Client: The target is a DUF2487 domain-containing protein from Bacillaceae: MKWTSKDISQYVQAKEYIDTVIIPLMPISFGDNIKTIASHGEYINILSYELERQFKGRVILLPPFSYIESDQAENKVAQLNNLSLHIKENNIKHVFLMTSDSSWSQKEQHLEGKLIWLPAIPLEDMEDKYKQKIIQDQMNQLLPMFIQKWQD

The starting nanobody, numbered sequentially, is: QVQLQESGGGLEQPGGSLRLSCATSGVDLDDYAIGWYRQAPGKQRELVATFPNAISIKYADFVEGRFTISRDNAKNTVYLQMNGLRPEDTAVYYCHALKFDDDSGRVYHYWGQGTQVTVSS

Folding the sequences together gives this model.
């Protein structure tokens, strides 16, 4: 399910099945690195959409959590935790935080969600058949990680 | 056209085992959430174990590793293996299927008739 009025109407009718929220972490930069940062965000967004498709019936995919890429870690962590705690206080057992930004890994123990970090793969210059193969290979790695963390 | 038929309930002693079966028709096990609920006398129905989707399994906390949900897509059947039975597991056990309808935005719930599980104290 995604954050839309239609999908949320379905969530309300099936709350006991929907125990997981996925938050894509979207870096924003208007500096010289704008193309690279946008590419990293697009990669995470593509993978998050495929994860929602695979886990339909258990997960809500939120809109991306946008943050200034160069912001202080304490500011980013505090805002993300405020969101994550609100979700957990409303009968959601699992919050997953998806990112390709390694700065989040340095603060993982301070996060109220379960961090899923992936190195970014620049997809924009690839032929569609190679993009689909990369996405499938990443899903083969990500799905077992989620299944394992659901057991914890 | 969805039909769910439970079987395999009965009387058991504490520590014993039972295997419940849910025969399905009109259900695509890869497209429906499907699993087991139970209802003890004077209590509300509660989730026991489910496949929310084709890939993942969810257990209620009270299961504590004692029950295992499985399925056989070729037979359109879902199973609940119940081990380490306790008197508090005494309930009617229901097969439940759930369909998310993307066109209407509705959720459709389907219930079997239930099978009684009784664990002597």
């Amino acid at each position: 399910m995604k954050w839309t009025s239609k999908d949320i109407s379905q969530y309300v009718q099936a709350k006991e099945y929907i125990d997981t929220v996925i938050i894509p972490l979207m870096p924003i930069s208007f500096g010289d690195n704008i193309k690279t940062i946008a590419s990293h965000g697009e990669y995470i967004n593509i993978l998050s959409y495929e994860l929602e498709r695979q886990f339909k019936g258990r997960v809500i995919l939120l809109p991306p959590f946008s943050y200034i890429e160069s912001d202080q870690a304490e500011n980013k962590v505090a805002q993300l935790n405020n969101l994550s705690l609100h979700i957990k206080e409303n009968n959601i057992k699992h919050v997953f935080l998806m990112t390709s930004d390694s700065s989040w890994s340095q603060k993982e123990q301070h996060l109220e969600g379960k961090l899923i970090w992936l190195p970014a793969i620049p997809l924009e210059d690839m032929e569609d058949k190679y993009k689909q193969k990369i996405i499938q290979d990443q899903m083969n790695q990500l799905l077992p990680m989620f299944i394992q963390k659901w057991q914890d | 056209q969805v039909q769910l038929q439970e079987s395999g309930g009965g009387l058991e002693q504490p520590g014993g085992s039972l295997r419940l079966s849910c025969a399905t028709s009109g259900v695509d096990l890869d497209d429906y959430a499907i699993g087991w609920y139970r209802q003890a006398p004077g209590k509300q129905r509660e989730l026991v174990a489910t496949f929310p989707n084709a890939i993942s399994i969810k257990y209620a906390d009270f299961v504590e590793g004692r029950f295992t949900i499985s399925r056989d897509n070729a037979k359109n059947t879902v199973y609940l293996q119940m081990n380490g039975l306790r008197p508090e597991d005494t309930a009617v056990y229901y097969c439940h299927a759930l369909k998310f309808d993307d066109d209407s935005g509705r959720v459709y719930h389907y219930w079997g008739q239930g099978t009684q599980v009784t664990v002597s104290s």

Consultant: Every structure and binding outcome here is computed, and none is measured.

Client: Say we engineer G105D into the binder. Gain, loss, or no real change?

Consultant: A predicted gain. Gly105 in CDR3 only grazes the target. Asp105 rests against the target's Lys6 and Ser9, hydrogen-bonds to Ser9, and makes a backbone hydrogen bond to Gln13. The binder's Ser104 and Arg106 also gain backbone bonds to the target's Gln10. A short, acidic side chain seems to anchor the loop on this polar helix. G105D enters the running best.

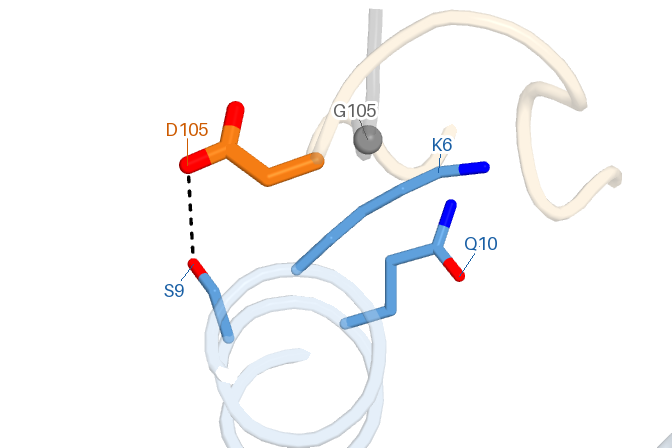
G105D beside target Lys6, Ser9 and Gln10, with the old side chain gray, the new one orange and target residues blue. The close-ups each come from a single predicted structure, whose polar contacts are dashed; the text goes by what most predictions agree on, which may be fewer bonds.

Client: If we make S104Q next door, do we lose affinity?

Consultant: Yes, predicted affinity falls. Ser104 has its backbone bond to the target's Gln10, whereas Gln104 finds no lasting contact, and the binder's Asp105 slips off the target's Ser9. The longer side chain may unsettle the loop, so Ser104 stays.

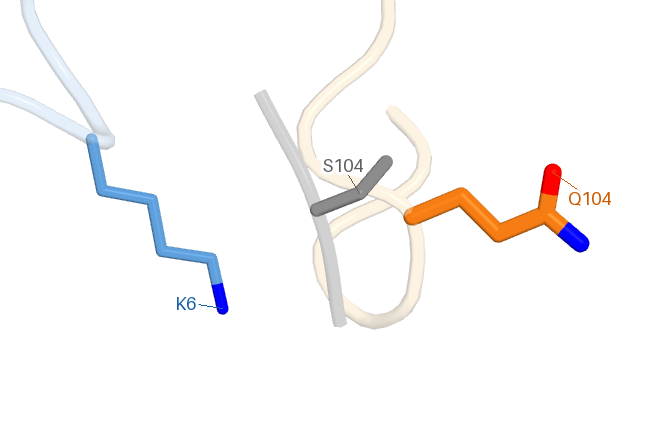
S104Q with target Lys6.

Client: Does the T50F variant retain less affinity than the running best?

Consultant: Yes, far less in the predictions. Thr50 in CDR2 sits against the target's Tyr17, but Phe50 yields no reliable complex. A ring may be too bulky here, though there are no trustworthy contacts to confirm it. We keep Thr50.

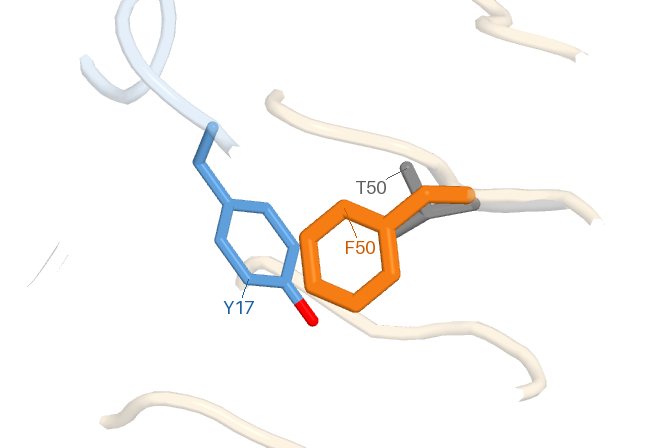
T50F laid onto the earlier design's pose, with target Tyr17.

Client: Could you check whether I55L with D101V gives the target a stronger partner?

Consultant: No, a roughly equivalent one is predicted. In CDR2, Leu55 covers the target's Gln54, Phe55 and Leu143 as Ile55 does, one hydrophobic side chain standing in for another. In CDR3, Val101 keeps Asp101's backbone bond to the target's Gln10. Elsewhere, some packing is gained while several CDR3 contacts go. Neither substitution is kept.

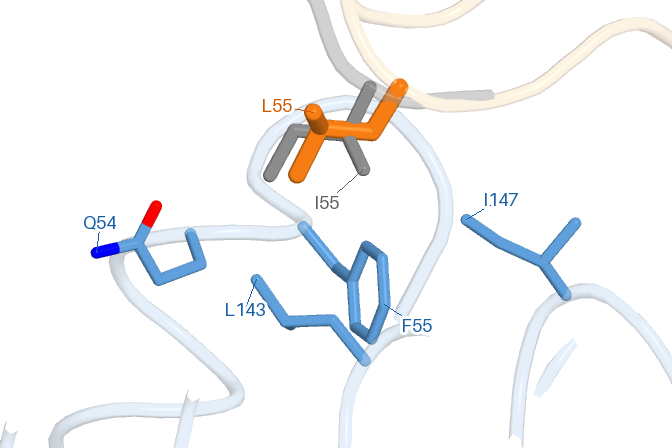
I55L with target Gln54, Phe55, Leu143 and Ile147.

Client: Statement: D101G would impair recognition of the target. True?

Consultant: Not true; modelled recognition stays about steady. Gly101 makes the same backbone bond to the target's Gln10, which suggests the acidic side chain contributes little. With nothing gained, Asp101 remains.

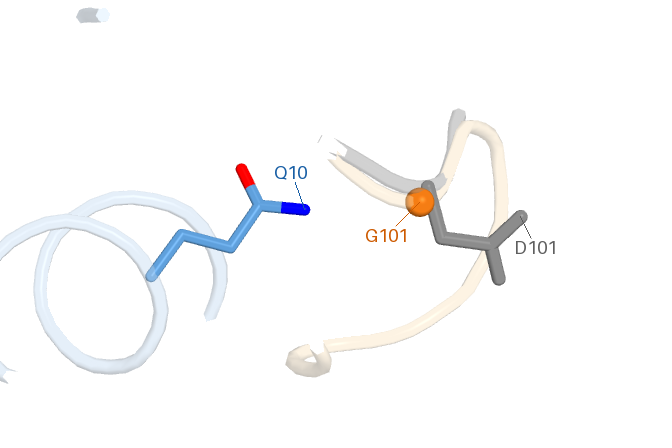
D101G with target Gln10.

Client: Suppose we introduce S104F and D105S. Gain, loss, or no real change?

Consultant: A large predicted loss. Phe104 gives up the bond to the target's Gln10 and settles nowhere. Ser105 still touches the target's Lys6 but lacks aspartate's bonds to Ser9 and Gln13. The loop's polar attachment is thinner, though we cannot divide the blame. Both are dropped.

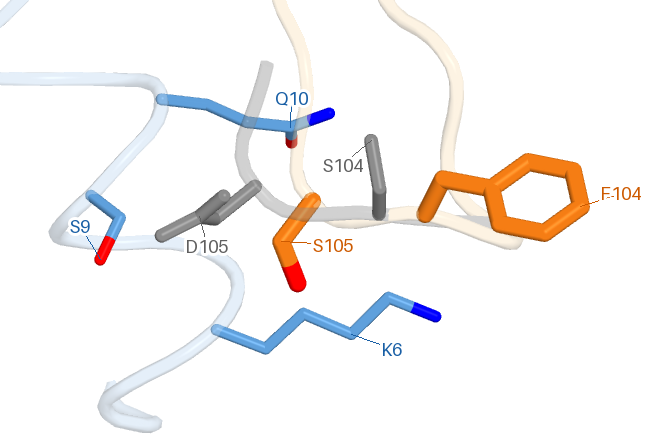
S104F and D105S with target Lys6, Ser9 and Gln10.

Client: If we make D101S and V107P, do we lose affinity?

Consultant: Yes, computed affinity falls. Ser101 preserves the backbone bond to the target's Gln10. Pro107 lies against the target's Gln10 and Gln13 like Val107, but loses the backbone bond to Gln13, and the binder's Asp105 and Arg106 each shed a contact. Proline, with no backbone NH to donate, is the likelier cause, although it is not tested alone. Neither stays.

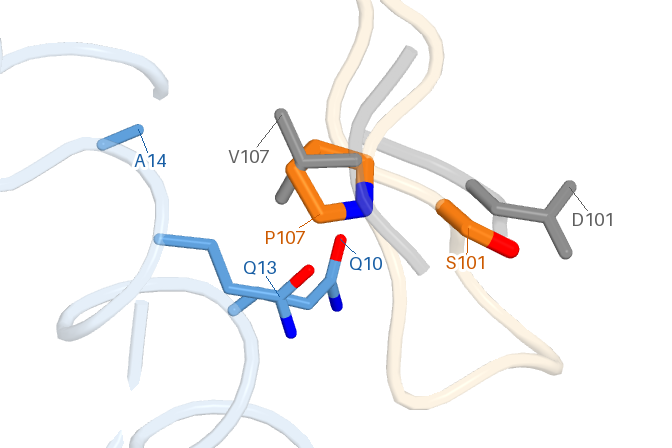
D101S and V107P with target Gln10, Gln13 and Ala14.

Client: Does the K58H variant hold the target less tightly than the running best?

Consultant: Yes, it is expected to. Lys58 in CDR2 forms a salt bridge with the target's Asp19 and a hydrogen bond to the backbone of its Glu16. His58 manages only a hydrogen bond to Asp19. Shorter and mostly uncharged, histidine probably cannot do both jobs. We keep lysine.

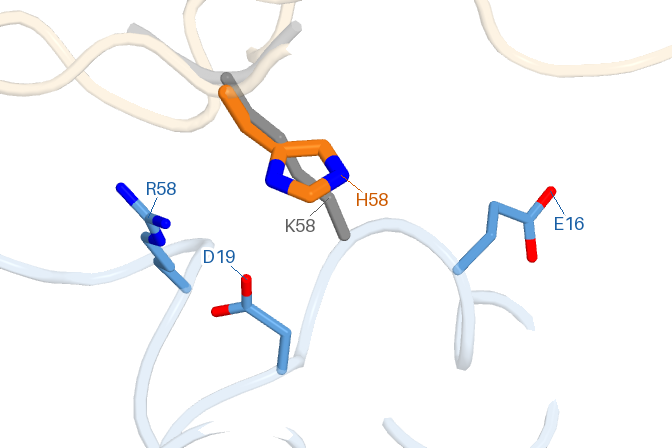
K58H with target Glu16, Asp19 and Arg58.

Client: Would S56E with S104T give the target a stronger partner?

Consultant: No, a much weaker one is predicted. Ser56 in CDR2 hydrogen-bonds to the target's Arg58 and lies against its Trp150, while Ser104 bonds to its Gln10. Glutamate near arginine sounds attractive, yet the variant has no dependable binding arrangement, so contacts cannot tell us which substitution is responsible. Both serines stay.

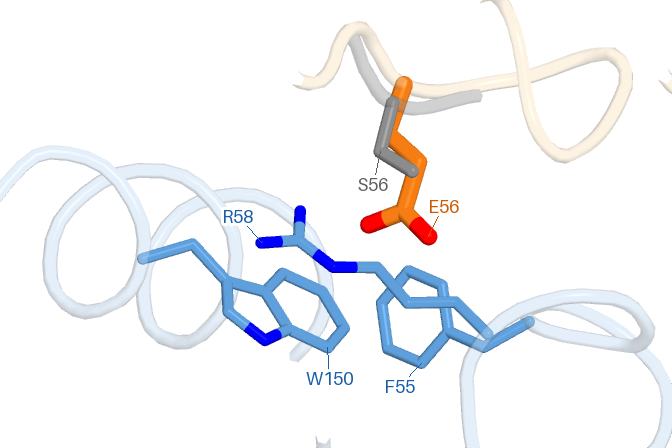
S56E with target Phe55, Arg58 and Trp150.

Client: Statement: A33P with S104K would impair recognition. True?

Consultant: True, according to the predictions. Pro33 in CDR1 meets the target's Tyr17 as Ala33 does. Lys104 loses serine's backbone bond and merely brushes the target's Lys6 and Gln10. That resembles the glutamine step, but proline could contribute too. The running best is unchanged.

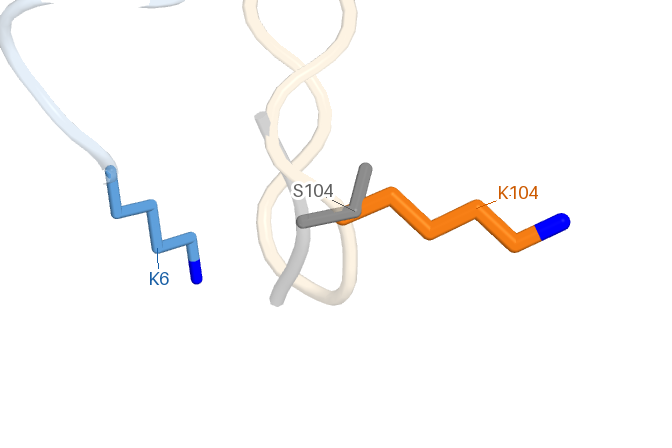
S104K with target Lys6.

Client: Say we put in V107L. Gain, loss, or no real change?

Consultant: A large modelled loss. Leu107 keeps valine's contacts with the target's Gln10 and Gln13, but others shift. The binder's Asp102 loses its backbone bond to the target's Lys6 and comes near the like-charged target Asp7. The binder's Phe100 trades the target's Gln10 for Tyr17, and its Ser56 loses the bond to the target's Arg58. Leucine's extra reach may displace the loop. Val107 stays.

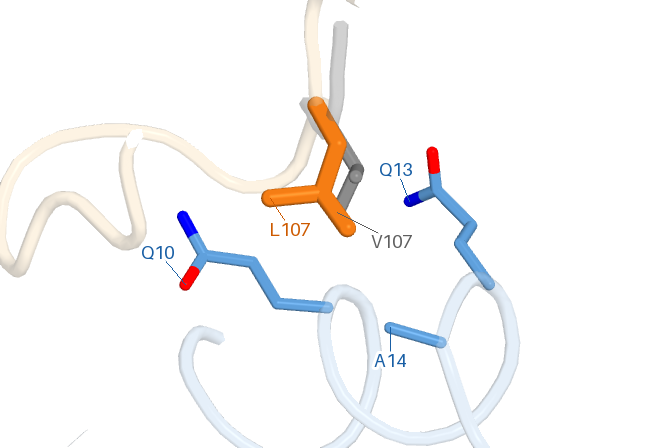
V107L with target Gln10, Gln13 and Ala14.

Client: If we make T50Y, do we lose affinity?

Consultant: Yes, predicted affinity falls sharply. Threonine's contact with the target's Tyr17 gives way to a complex that cannot be placed with confidence. As with phenylalanine, the likely problem is too little room for a ring. Thr50 remains.

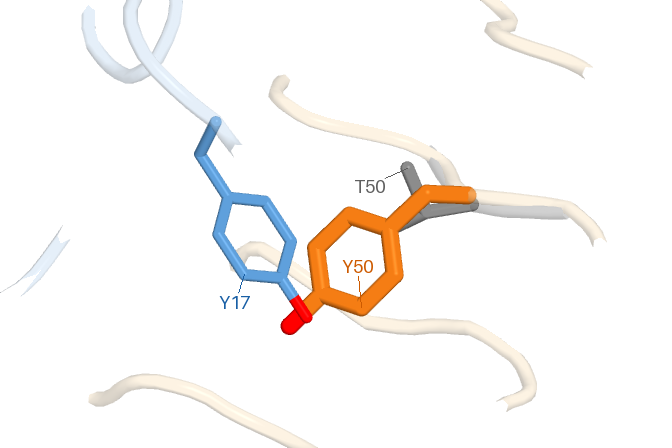
T50Y laid onto the earlier design's pose, with target Tyr17.

Client: Does the V107T variant retain less affinity than the running best?

Consultant: No, about the same is predicted. Thr107 keeps valine's packing and backbone bond with the target's Gln13, and hydrogen-bonds to the backbone of Gln10 where valine packs. Threonine has valine's branched shape, so shape seems to matter more than polarity here. It is not carried forward.

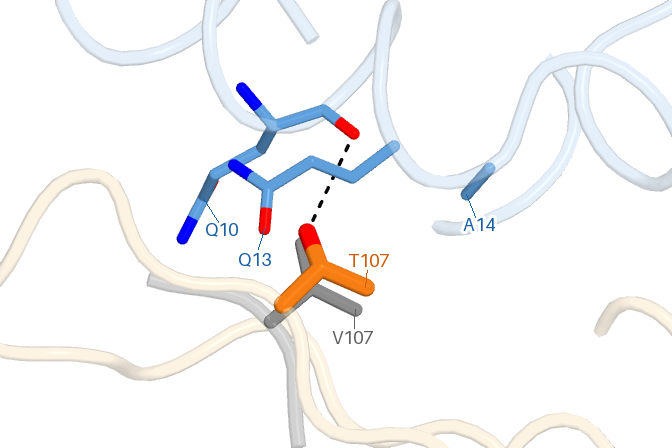
V107T with target Gln10, Gln13 and Ala14.

Client: Could you check whether P52I with R106E makes a stronger partner?

Consultant: Yes, a stronger one in the predictions. Pro52 in CDR2 touches only the target's Arg58, while Ile52 also reaches its Tyr17 and Gly57. Glu106 keeps arginine's backbone bond to the target's Gln10. The binder's Asn53 moves its bond from the target's Phe55 backbone to Lys56, and the binder's His109 loses its bond to the target's Gln13. Isoleucine's broader hydrophobic packing is a plausible cause, but the charge reversal may also matter. Both join the running best.

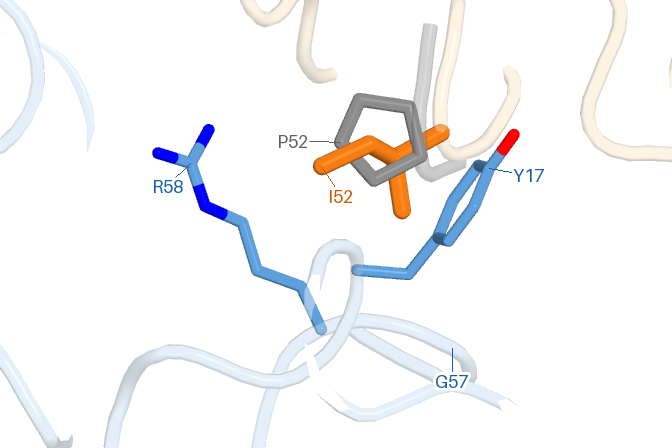
P52I with target Tyr17, Gly57 and Arg58.

Client: Statement: H109R would impair recognition. True?

Consultant: Not true; computed recognition improves. His109 in CDR3 now hardly reaches the target's Gln13. Arg109 bonds to that residue's backbone and forms a salt bridge with the target's Glu16, so length and positive charge both appear useful. The binder's framework Asp61 also regains a salt bridge with the target's Lys93, although Ser56 leaves the target's Trp150. H109R is kept.

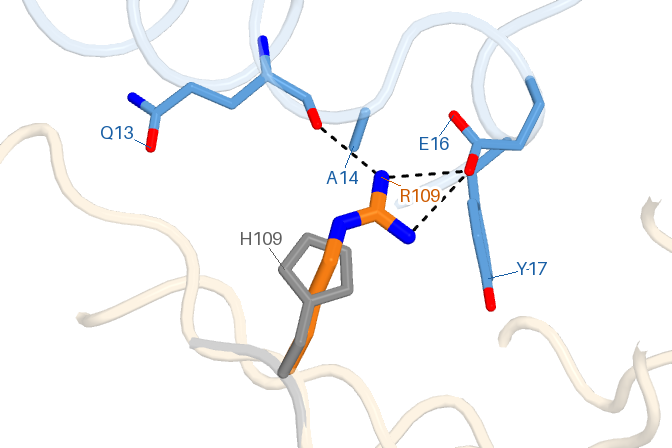
H109R with target Gln13, Ala14, Glu16 and Tyr17.

Client: Say we engineer in A33Y and S104D. Gain, loss, or no real change?

Consultant: A predicted loss. Tyr33 keeps alanine's contact with the target's Tyr17, and adds packing on Gly57 and a bond to the Lys56 backbone. Asp104 retains the bond to the target's Gln10. However, the binder's Ile57 loses its backbone bond to the target's Arg58. The contacts do not clearly explain this result or single out either substitution. Neither is kept.

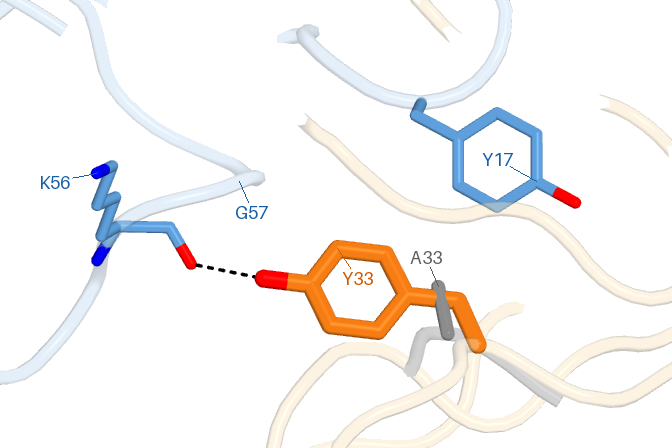
A33Y with target Tyr17, Lys56 and Gly57.

Client: Which design comes out best, and what does this target want?

Consultant: The best carries G105D, P52I, R106E and H109R, and is predicted to bind far better than the start, with a confidently modelled interface: QVQLQESGGGLEQPGGSLRLSCATSGVDLDDYAIGWYRQAPGKQRELVATFINAISIKYADFVEGRFTISRDNAKNTVYLQMNGLRPEDTAVYYCHALKFDDDSDEVYRYWGQGTQVTVSS

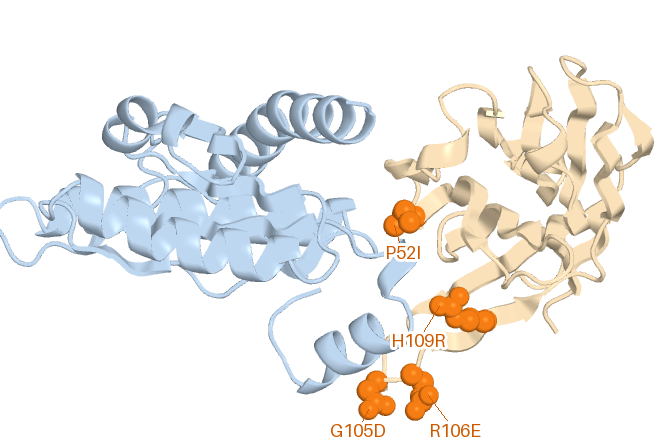
The final complex, target pale blue and binder pale orange, with side chains that differ from the start as orange spheres.

The predictions favor surrounding the target's Tyr17 with the binder's Ala33, Thr50, Ile52, His96 and Leu98, with Phe100 and a hydrophobic residue at 55 covering neighboring surfaces. Along the target's helix from Lys6 to Gln13, they favor a CDR3 held largely by backbone bonds, with serine at 104, aspartate at 105, and compact, branched valine or threonine at 107. Position 101 appears tolerant. Long, positive side chains at binder positions 58 and 109 suit the target's Asp19 and Glu16.

They disfavor aromatic rings at binder position 50, histidine at 58, and leucine or probably proline at 107. Every variant replacing Ser104 also fares worse, though only glutamine is tested alone.